# Designing a nanobody against an RNA polymerase alpha domain

The target was an RNA polymerase alpha subunit C-terminal domain-containing protein from the Sinorhizobium/Ensifer group.

Target sequence: MDTKLADLKLTPWLLDELNQLGYEVVGDMQHLPAEEMLRIPGMGGHCYRKIAKALEREPFPDVKKRVRR

Starting nanobody, numbered sequentially along the chain: EVQLVESGGGVVQPGGSLRLSCAASGSISNILLMAWYRQAPGKQRELVALINIGGITRSADSVKGRFTISRVNAKDTVYLQMNSLRPEDTALYYCYMRQRSGSRWEKYWGQGTLVTVSS

The predicted pose of the binder on its target:
Amino acid sequence: MDTKLADLKLTPWLLDELNQLGYEVVGDMQHLPAEEMLRIPGMGGHCYRKIAKALEREPFPDVKKRVRR
Amino acid sequence: EVQLVESGGGVVQPGGSLRLSCAASGSISNILLMAWYRQAPGKQRELVALINIGGITRSADSVKGRFTISRVNAKDTVYLQMNSLRPEDTALYYCYMRQRSGSRWEKYWGQGTLVTVSS
């Protein structure tokens, strides 16, 4: 949760965008649903997976179970 | 096109309170950040407070504990509650928004609302 986003080896431009949006550490993103996280400019699947791993959550939970509701 | 309309500025005594409002209109799709900046005479524009879609708020050290930024999701409206106002808070206060519209990232500024703190 205190891990700096700068330490996740994200692309430099995504890191800059995250900092400009007020996110500095992994824990700052803990309440952001995957859908909203993926809307952030420059957020691709690889960087998203790195952040999800640092948050200790499944990067792509069972989409069929999630969307069927 | 998004337009930002500020309101709530005025003249207030030291120690008083004001609530600034900023309403966004137009084609709003994905708000990434809402913020308040201010510019005092002879100074550069500075961030006062921000709120992002992840629920993170940040504020300048000079206003911590006195100013609170908040957002109403259903109205795309951001507020700045300003308590314990000081003469050094006198400035033109600007609403600022970042959004994603389709494949473009857009930044919008309001025209500003004046806050004057004097006895």

All structures and binding changes described here were predicted by computation, not observed in experiments.

## 1. I53→V, I56→D

In the binder's CDR2, I53 grazed target Y23, L32 and E36, while I56 rested against target Y23 and D28. Versus the starting design, this variant was probably the weaker binder, as modelled, and it was dropped.

No reliable binding pose emerged. Aspartate at 56 may have been repelled by target D28, though its effect could not be separated from that of V53.

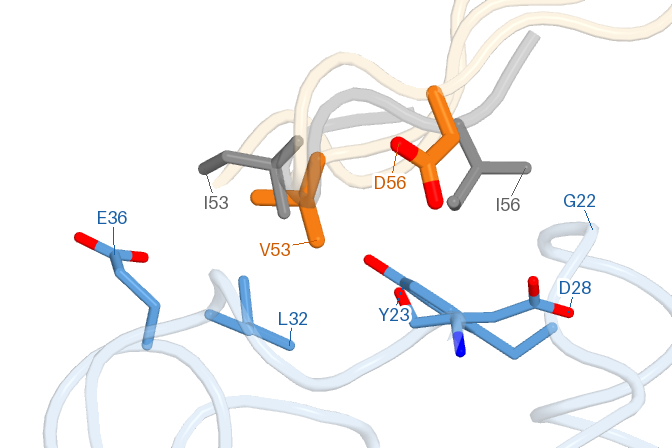
I56→D and I53→V overlaid on the earlier pose near target Y23, D28 and E36, with old side chains gray, new ones orange and target residues blue. These views use one predicted model apiece and draw its polar contacts as dashes; the text goes by what most predictions agree on, which may be fewer bonds.

## 2. L32→M, L50→W, N52→I, I53→T

Binder L32 and I53 touched the target lightly, and L50 lay against target G22. N52 hydrogen-bonded to the backbone of target L21 and leaned on Y23. Predicted binding was weaker than that of the current lead, still the starting design.

The variant could not be placed with confidence. Isoleucine cannot make asparagine's side-chain hydrogen bond, and tryptophan may have been too bulky beside target G22.

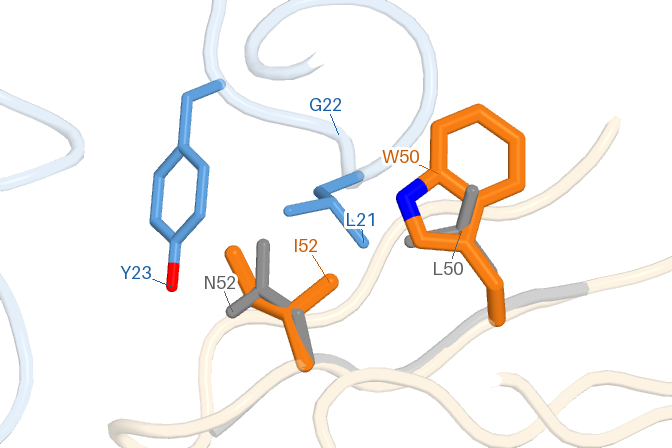
N52→I and L50→W overlaid on the earlier pose beside target L21, G22 and Y23.

## 3. N30→V, L32→I, N52→L, I53→L

Binder N30 had no steady partner, L32 and I53 made glancing contacts, and N52 held the backbone of target L21. The swaps left the nanobody a weaker predicted binder and were discarded.

The pose was uncertain. Replacing the N52 amide with a hydrocarbon was again a plausible cause, although the other swaps could have contributed.

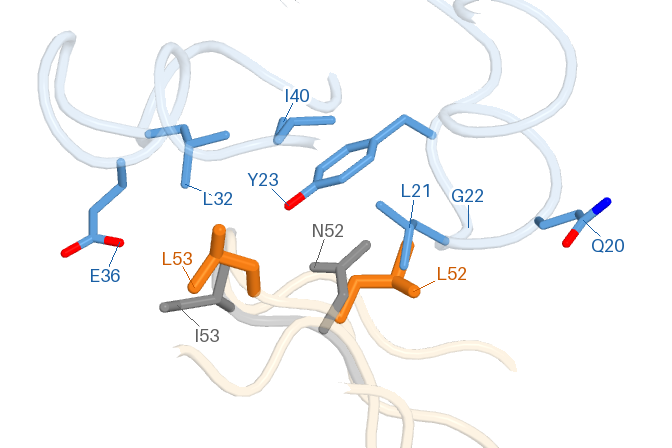
N52→L and I53→L overlaid on the earlier pose near target L21, Y23, L32 and E36.

## 4. N30→R, W105→Y

N30 in CDR1 made no lasting contact, and W105 in CDR3 sat against target P41. With both swaps applied, binding was expected to go up, and this variant became the current lead.

R30 lay against target E36 and formed a salt bridge with it. Y105 kept the P41 contact and hydrogen-bonded to the backbone of target R39, while binder R58 gained a salt bridge to target E24. Both the added charge and the tyrosine hydroxyl seemed to suit their surroundings, so neither swap could take sole credit.

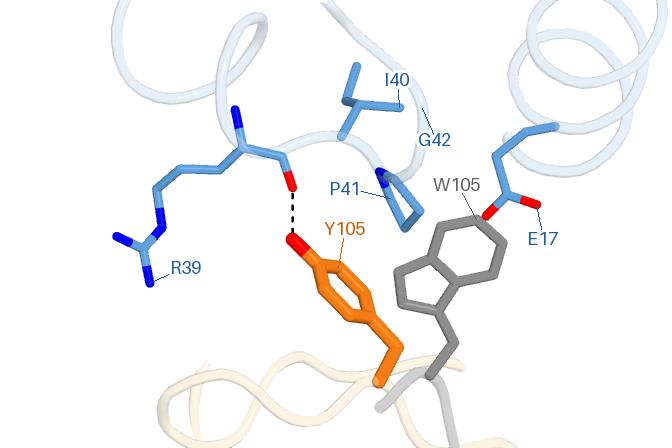
W105→Y beside target R39, I40 and P41.

## 5. R30→K, L50→V, G54→Y, Y105→E

Binder R30 paired with target E36, L50 touched target G22, and the G54 backbone hydrogen-bonded to target Y23. Y105 engaged target R39 and P41. The model estimated that these swaps greatly diminished binding, and none was kept.

No dependable pose was found. Tyrosine may not have fitted where glycine had approached the target closely, and glutamate at 105 removed an aromatic surface suited to proline.

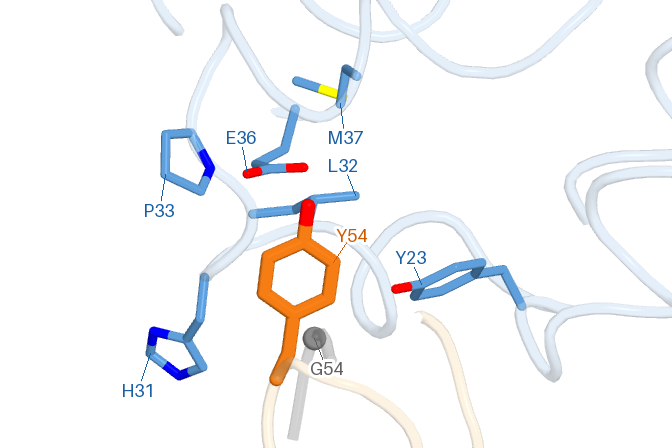
G54→Y overlaid on the earlier pose near target Y23, L32, P33 and E36.

## 6. L33→V, I53→S, T57→I, R100→L

Binder L33 contacted target L21, I53 skimmed the surface, and T57 had no steady partner. R100 formed a salt bridge with target E36 but also lay against the like-charged target R39. The swaps were predicted to be beneficial for binding, and all were carried into the new lead.

V33 still touched target L21, whereas S53, I57 and L100 made no steady contacts. Binder L32 settled against L21 too, and hydrogen bonds appeared from Y96 to target Q20 and from Y105 to the target E36 backbone. Binder N52 and G54 lost their contacts with target Y23, and R58 its bond to target G22. Relief of repulsion near R39 or a small shift in seating might have explained the gain.

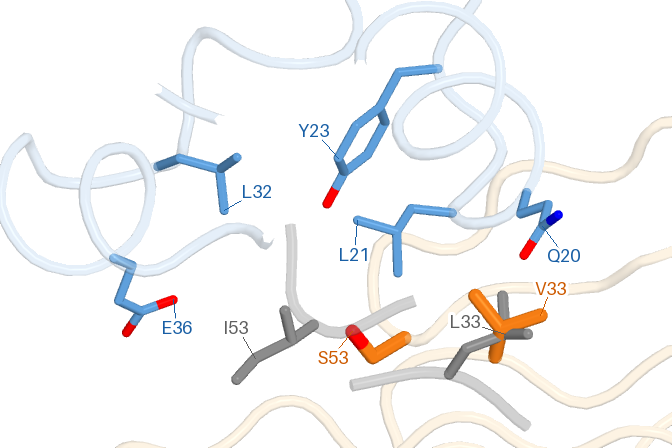
L33→V and I53→S near target Q20, L21, Y23 and E36.

## 7. R58→L, Y96→L

Binder R58 formed salt bridges with target E24 and D28, and Y96 hydrogen-bonded to target Q20. Versus the current lead, this variant was predicted to be much the weaker binder, so it was set aside.

L58 touched target G22 and E24 but had no charge to offer, and L96 had no steady contact. Binder K107 picked up a hydrogen bond to Q20, while binder L32 lost its packing against target L21. The leucines probably cost polar interactions that this surface favored.

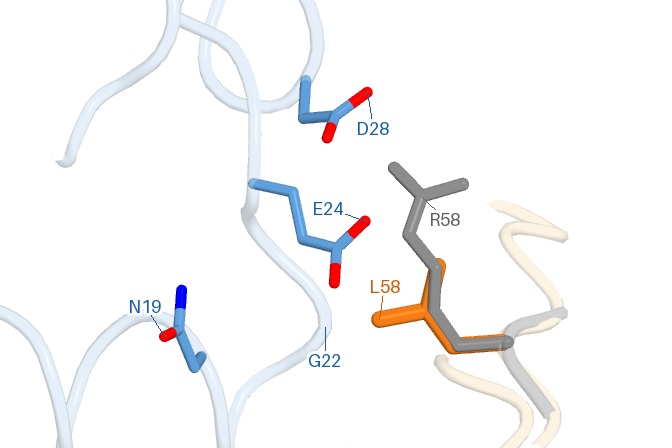
R58→L beside target G22, E24 and D28.

## 8. N52→D

Binder N52 hydrogen-bonded to the backbone of target L21. With this lone swap, computed binding was far weaker than that of the current lead, which kept its asparagine.

The variant had no trustworthy pose. Aspartate has nearly the same shape but cannot donate a hydrogen bond to a backbone carbonyl, and it brings negative charge toward an acidic surface. Either difference could have mattered.

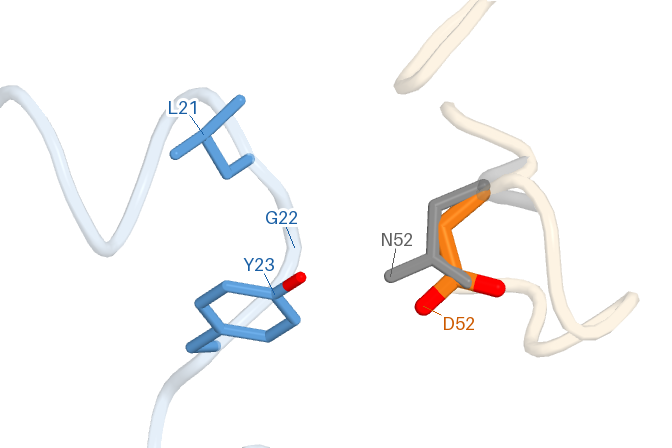
N52→D overlaid on the earlier pose beside target L21, G22 and Y23.

## 9. R30→S, L32→I, N52→S, Y96→R

Binder R30 paired with target E36, binder L32 and N52 engaged target L21, and Y96 bonded to target Q20. The swaps left a much weaker predicted binder, and the lead stood.

R96 preserved the bond to Q20, but S30 and S52 had no steady contacts and I32 only brushed L21. Binder Y105 also lost its bond to the E36 backbone. Serine was probably too short to stand in at either 30 or 52.

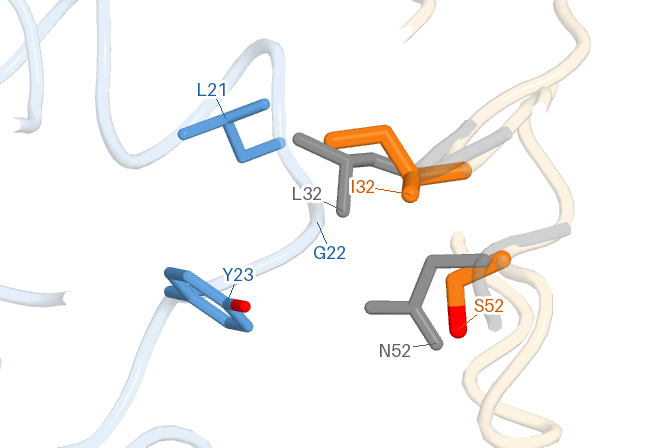
N52→S and L32→I beside target L21, G22 and Y23.

## 10. R98→A

R98 in CDR3 formed a salt bridge with target E17 and lay against target L21. With alanine there, binding was predicted to rise, and the variant became the current lead.

A98 only grazed L21, and binder Y105 lost its bond to the target E36 backbone. However, R58 regained its bond to the target G22 backbone, Y96 packed against target Q20, and L100 reached target R39. Removing a long side chain may have let the rest of the interface sit better, with binder K107 available to pair with E17.

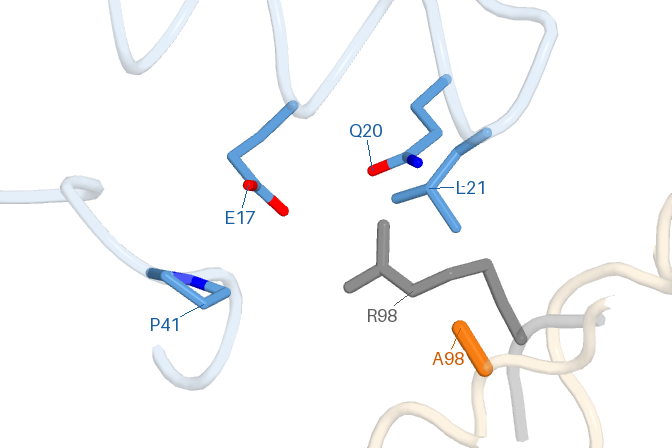
R98→A near target E17, Q20 and L21.

## 11. R30→N, K107→Y

Binder R30 and K107 formed salt bridges with target E36 and E17, respectively. The model estimated that the swaps sharply reduced binding, and neither was retained.

No convincing pose remained. Losing both positive charges likely left those glutamates without partners, particularly with binder R98 already gone.

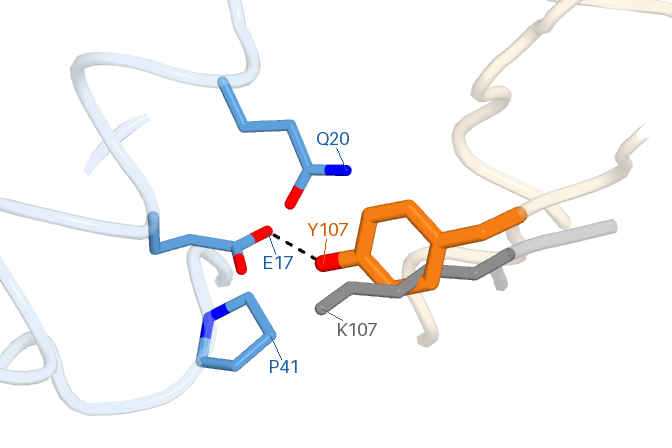
K107→Y near target E17, Q20 and P41.

## 12. L32→M, N52→R, I56→L, Y96→I

Binder L32 and N52 contacted target L21, I56 rested on target D28, and Y96 engaged target Q20. Together the swaps were predicted to be highly detrimental to binding, leaving the lead unchanged.

The complex could not be modelled confidently. Arginine may have been too long for the backbone contact at 52, and isoleucine at 96 could not hydrogen-bond to Q20 through its side chain.

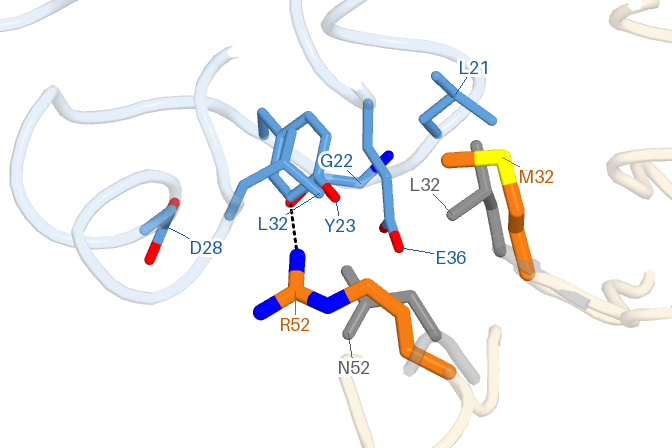
Binder swaps N52→R and L32→M near target L21, G22, Y23 and D28.

## 13. K107→R

K107 in CDR3 paired with target E17. Versus the current lead, this variant was modelled as an about equally good binder, so lysine stayed.

R107 maintained the salt bridge, although binder Y96 lost its contacts with target Q20. Positive charge seemed to matter more here than the side chain carrying it.

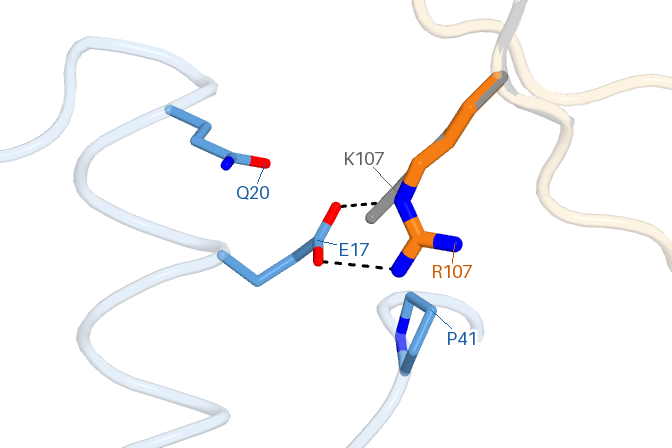
K107→R near target E17, Q20 and P41.

## 14. S103→Q

S103 in CDR3 made only slight contact with target R39. The variant's predicted binding was on par with that of the current lead, and the swap was not adopted.

Q103 likewise just brushed R39, suggesting a peripheral position that contributed little.

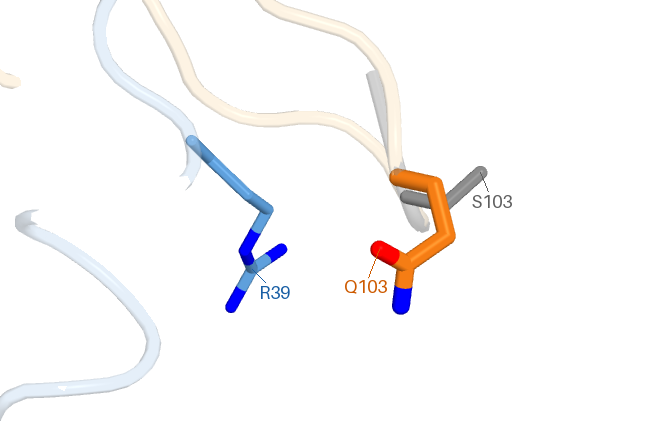
S103→Q beside target R39.

## 15. L50→P, N52→A, Y96→T, A98→G

Binder L50 lay against target G22, N52 bonded to the target L21 backbone, Y96 held target Q20, and A98 grazed L21. These swaps left a far weaker binder in the prediction and were dropped.

No pose could be assigned reliably. Alanine removed the amide at 52, while proline and glycine may have unsettled the strands supporting the binding loops.

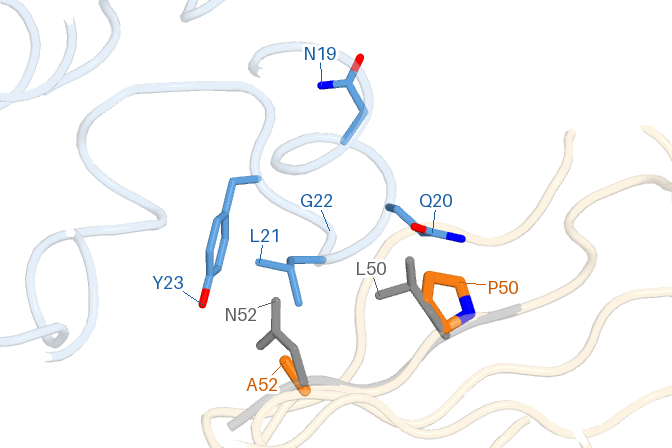
L50→P and N52→A overlaid on the earlier pose near target Q20, L21, G22 and Y23.

## 16. I56→T

I56 in CDR2 rested against target D28. With threonine in its place, binding was expected to stay roughly flat, and the lead kept isoleucine.

T56 touched target G22 and D28 only lightly. A smaller, uncharged side chain appeared tolerable, so close packing here probably added little.

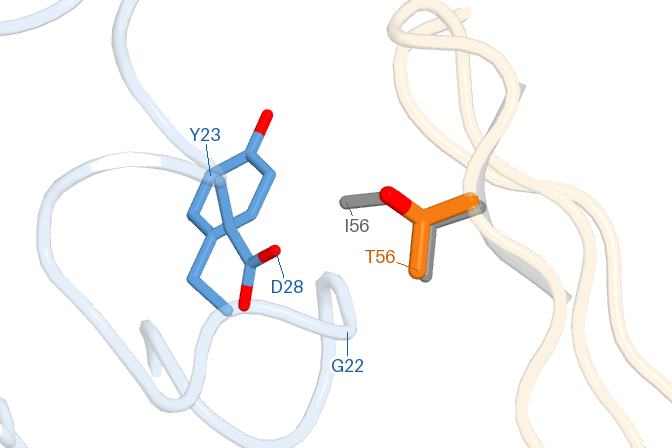
I56→T near target G22, Y23 and D28.

## The resulting design

The best design was variant 10, carrying N30→R, L33→V, I53→S, T57→I, R98→A, R100→L and W105→Y. It was predicted to bind far better than the starting nanobody, with a confidently modelled interface.

Final sequence: EVQLVESGGGVVQPGGSLRLSCAASGSISRILVMAWYRQAPGKQRELVALINSGGIIRSADSVKGRFTISRVNAKDTVYLQMNSLRPEDTALYYCYMAQLSGSRYEKYWGQGTLVTVSS

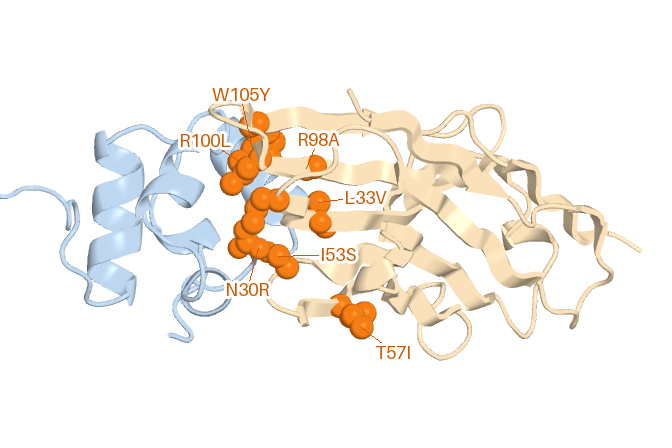
The whole final complex, with the target pale blue, the binder pale orange and side chains that differ from the start as orange spheres.

## What the target favored

The predictions favored positive binder side chains facing the target's acidic residues: R30 at E36, R58 at E24 and D28, and lysine or arginine at 107 for E17. They also favored hydrophobic binder residues L32, V33 and L50 over target L21 and G22. Binder Y105 covered target L21, R39, I40 and P41, with L100 and the G102 backbone also engaging R39. Binder Y96 bonded to target Q20, though one variant lost that contact without evident cost.

The clearest single preference was asparagine at 52, bonded to the target L21 backbone. Every variant replacing it had weaker predicted binding, including the lone swap to aspartate. Most other preferences were inferred from grouped swaps and were less certain.

The predictions argued against stripping the charges at 30, 58 and 107, placing acids at 52, 56 or 105, or adding bulk at 50 or 54. Yet a salt bridge did not guarantee a benefit: alanine was favored over arginine at 98, and the variant that removed R100 from beside target R39 also improved. Positive charge appeared useful where it reached an acidic partner without crowding the interface or meeting a like charge.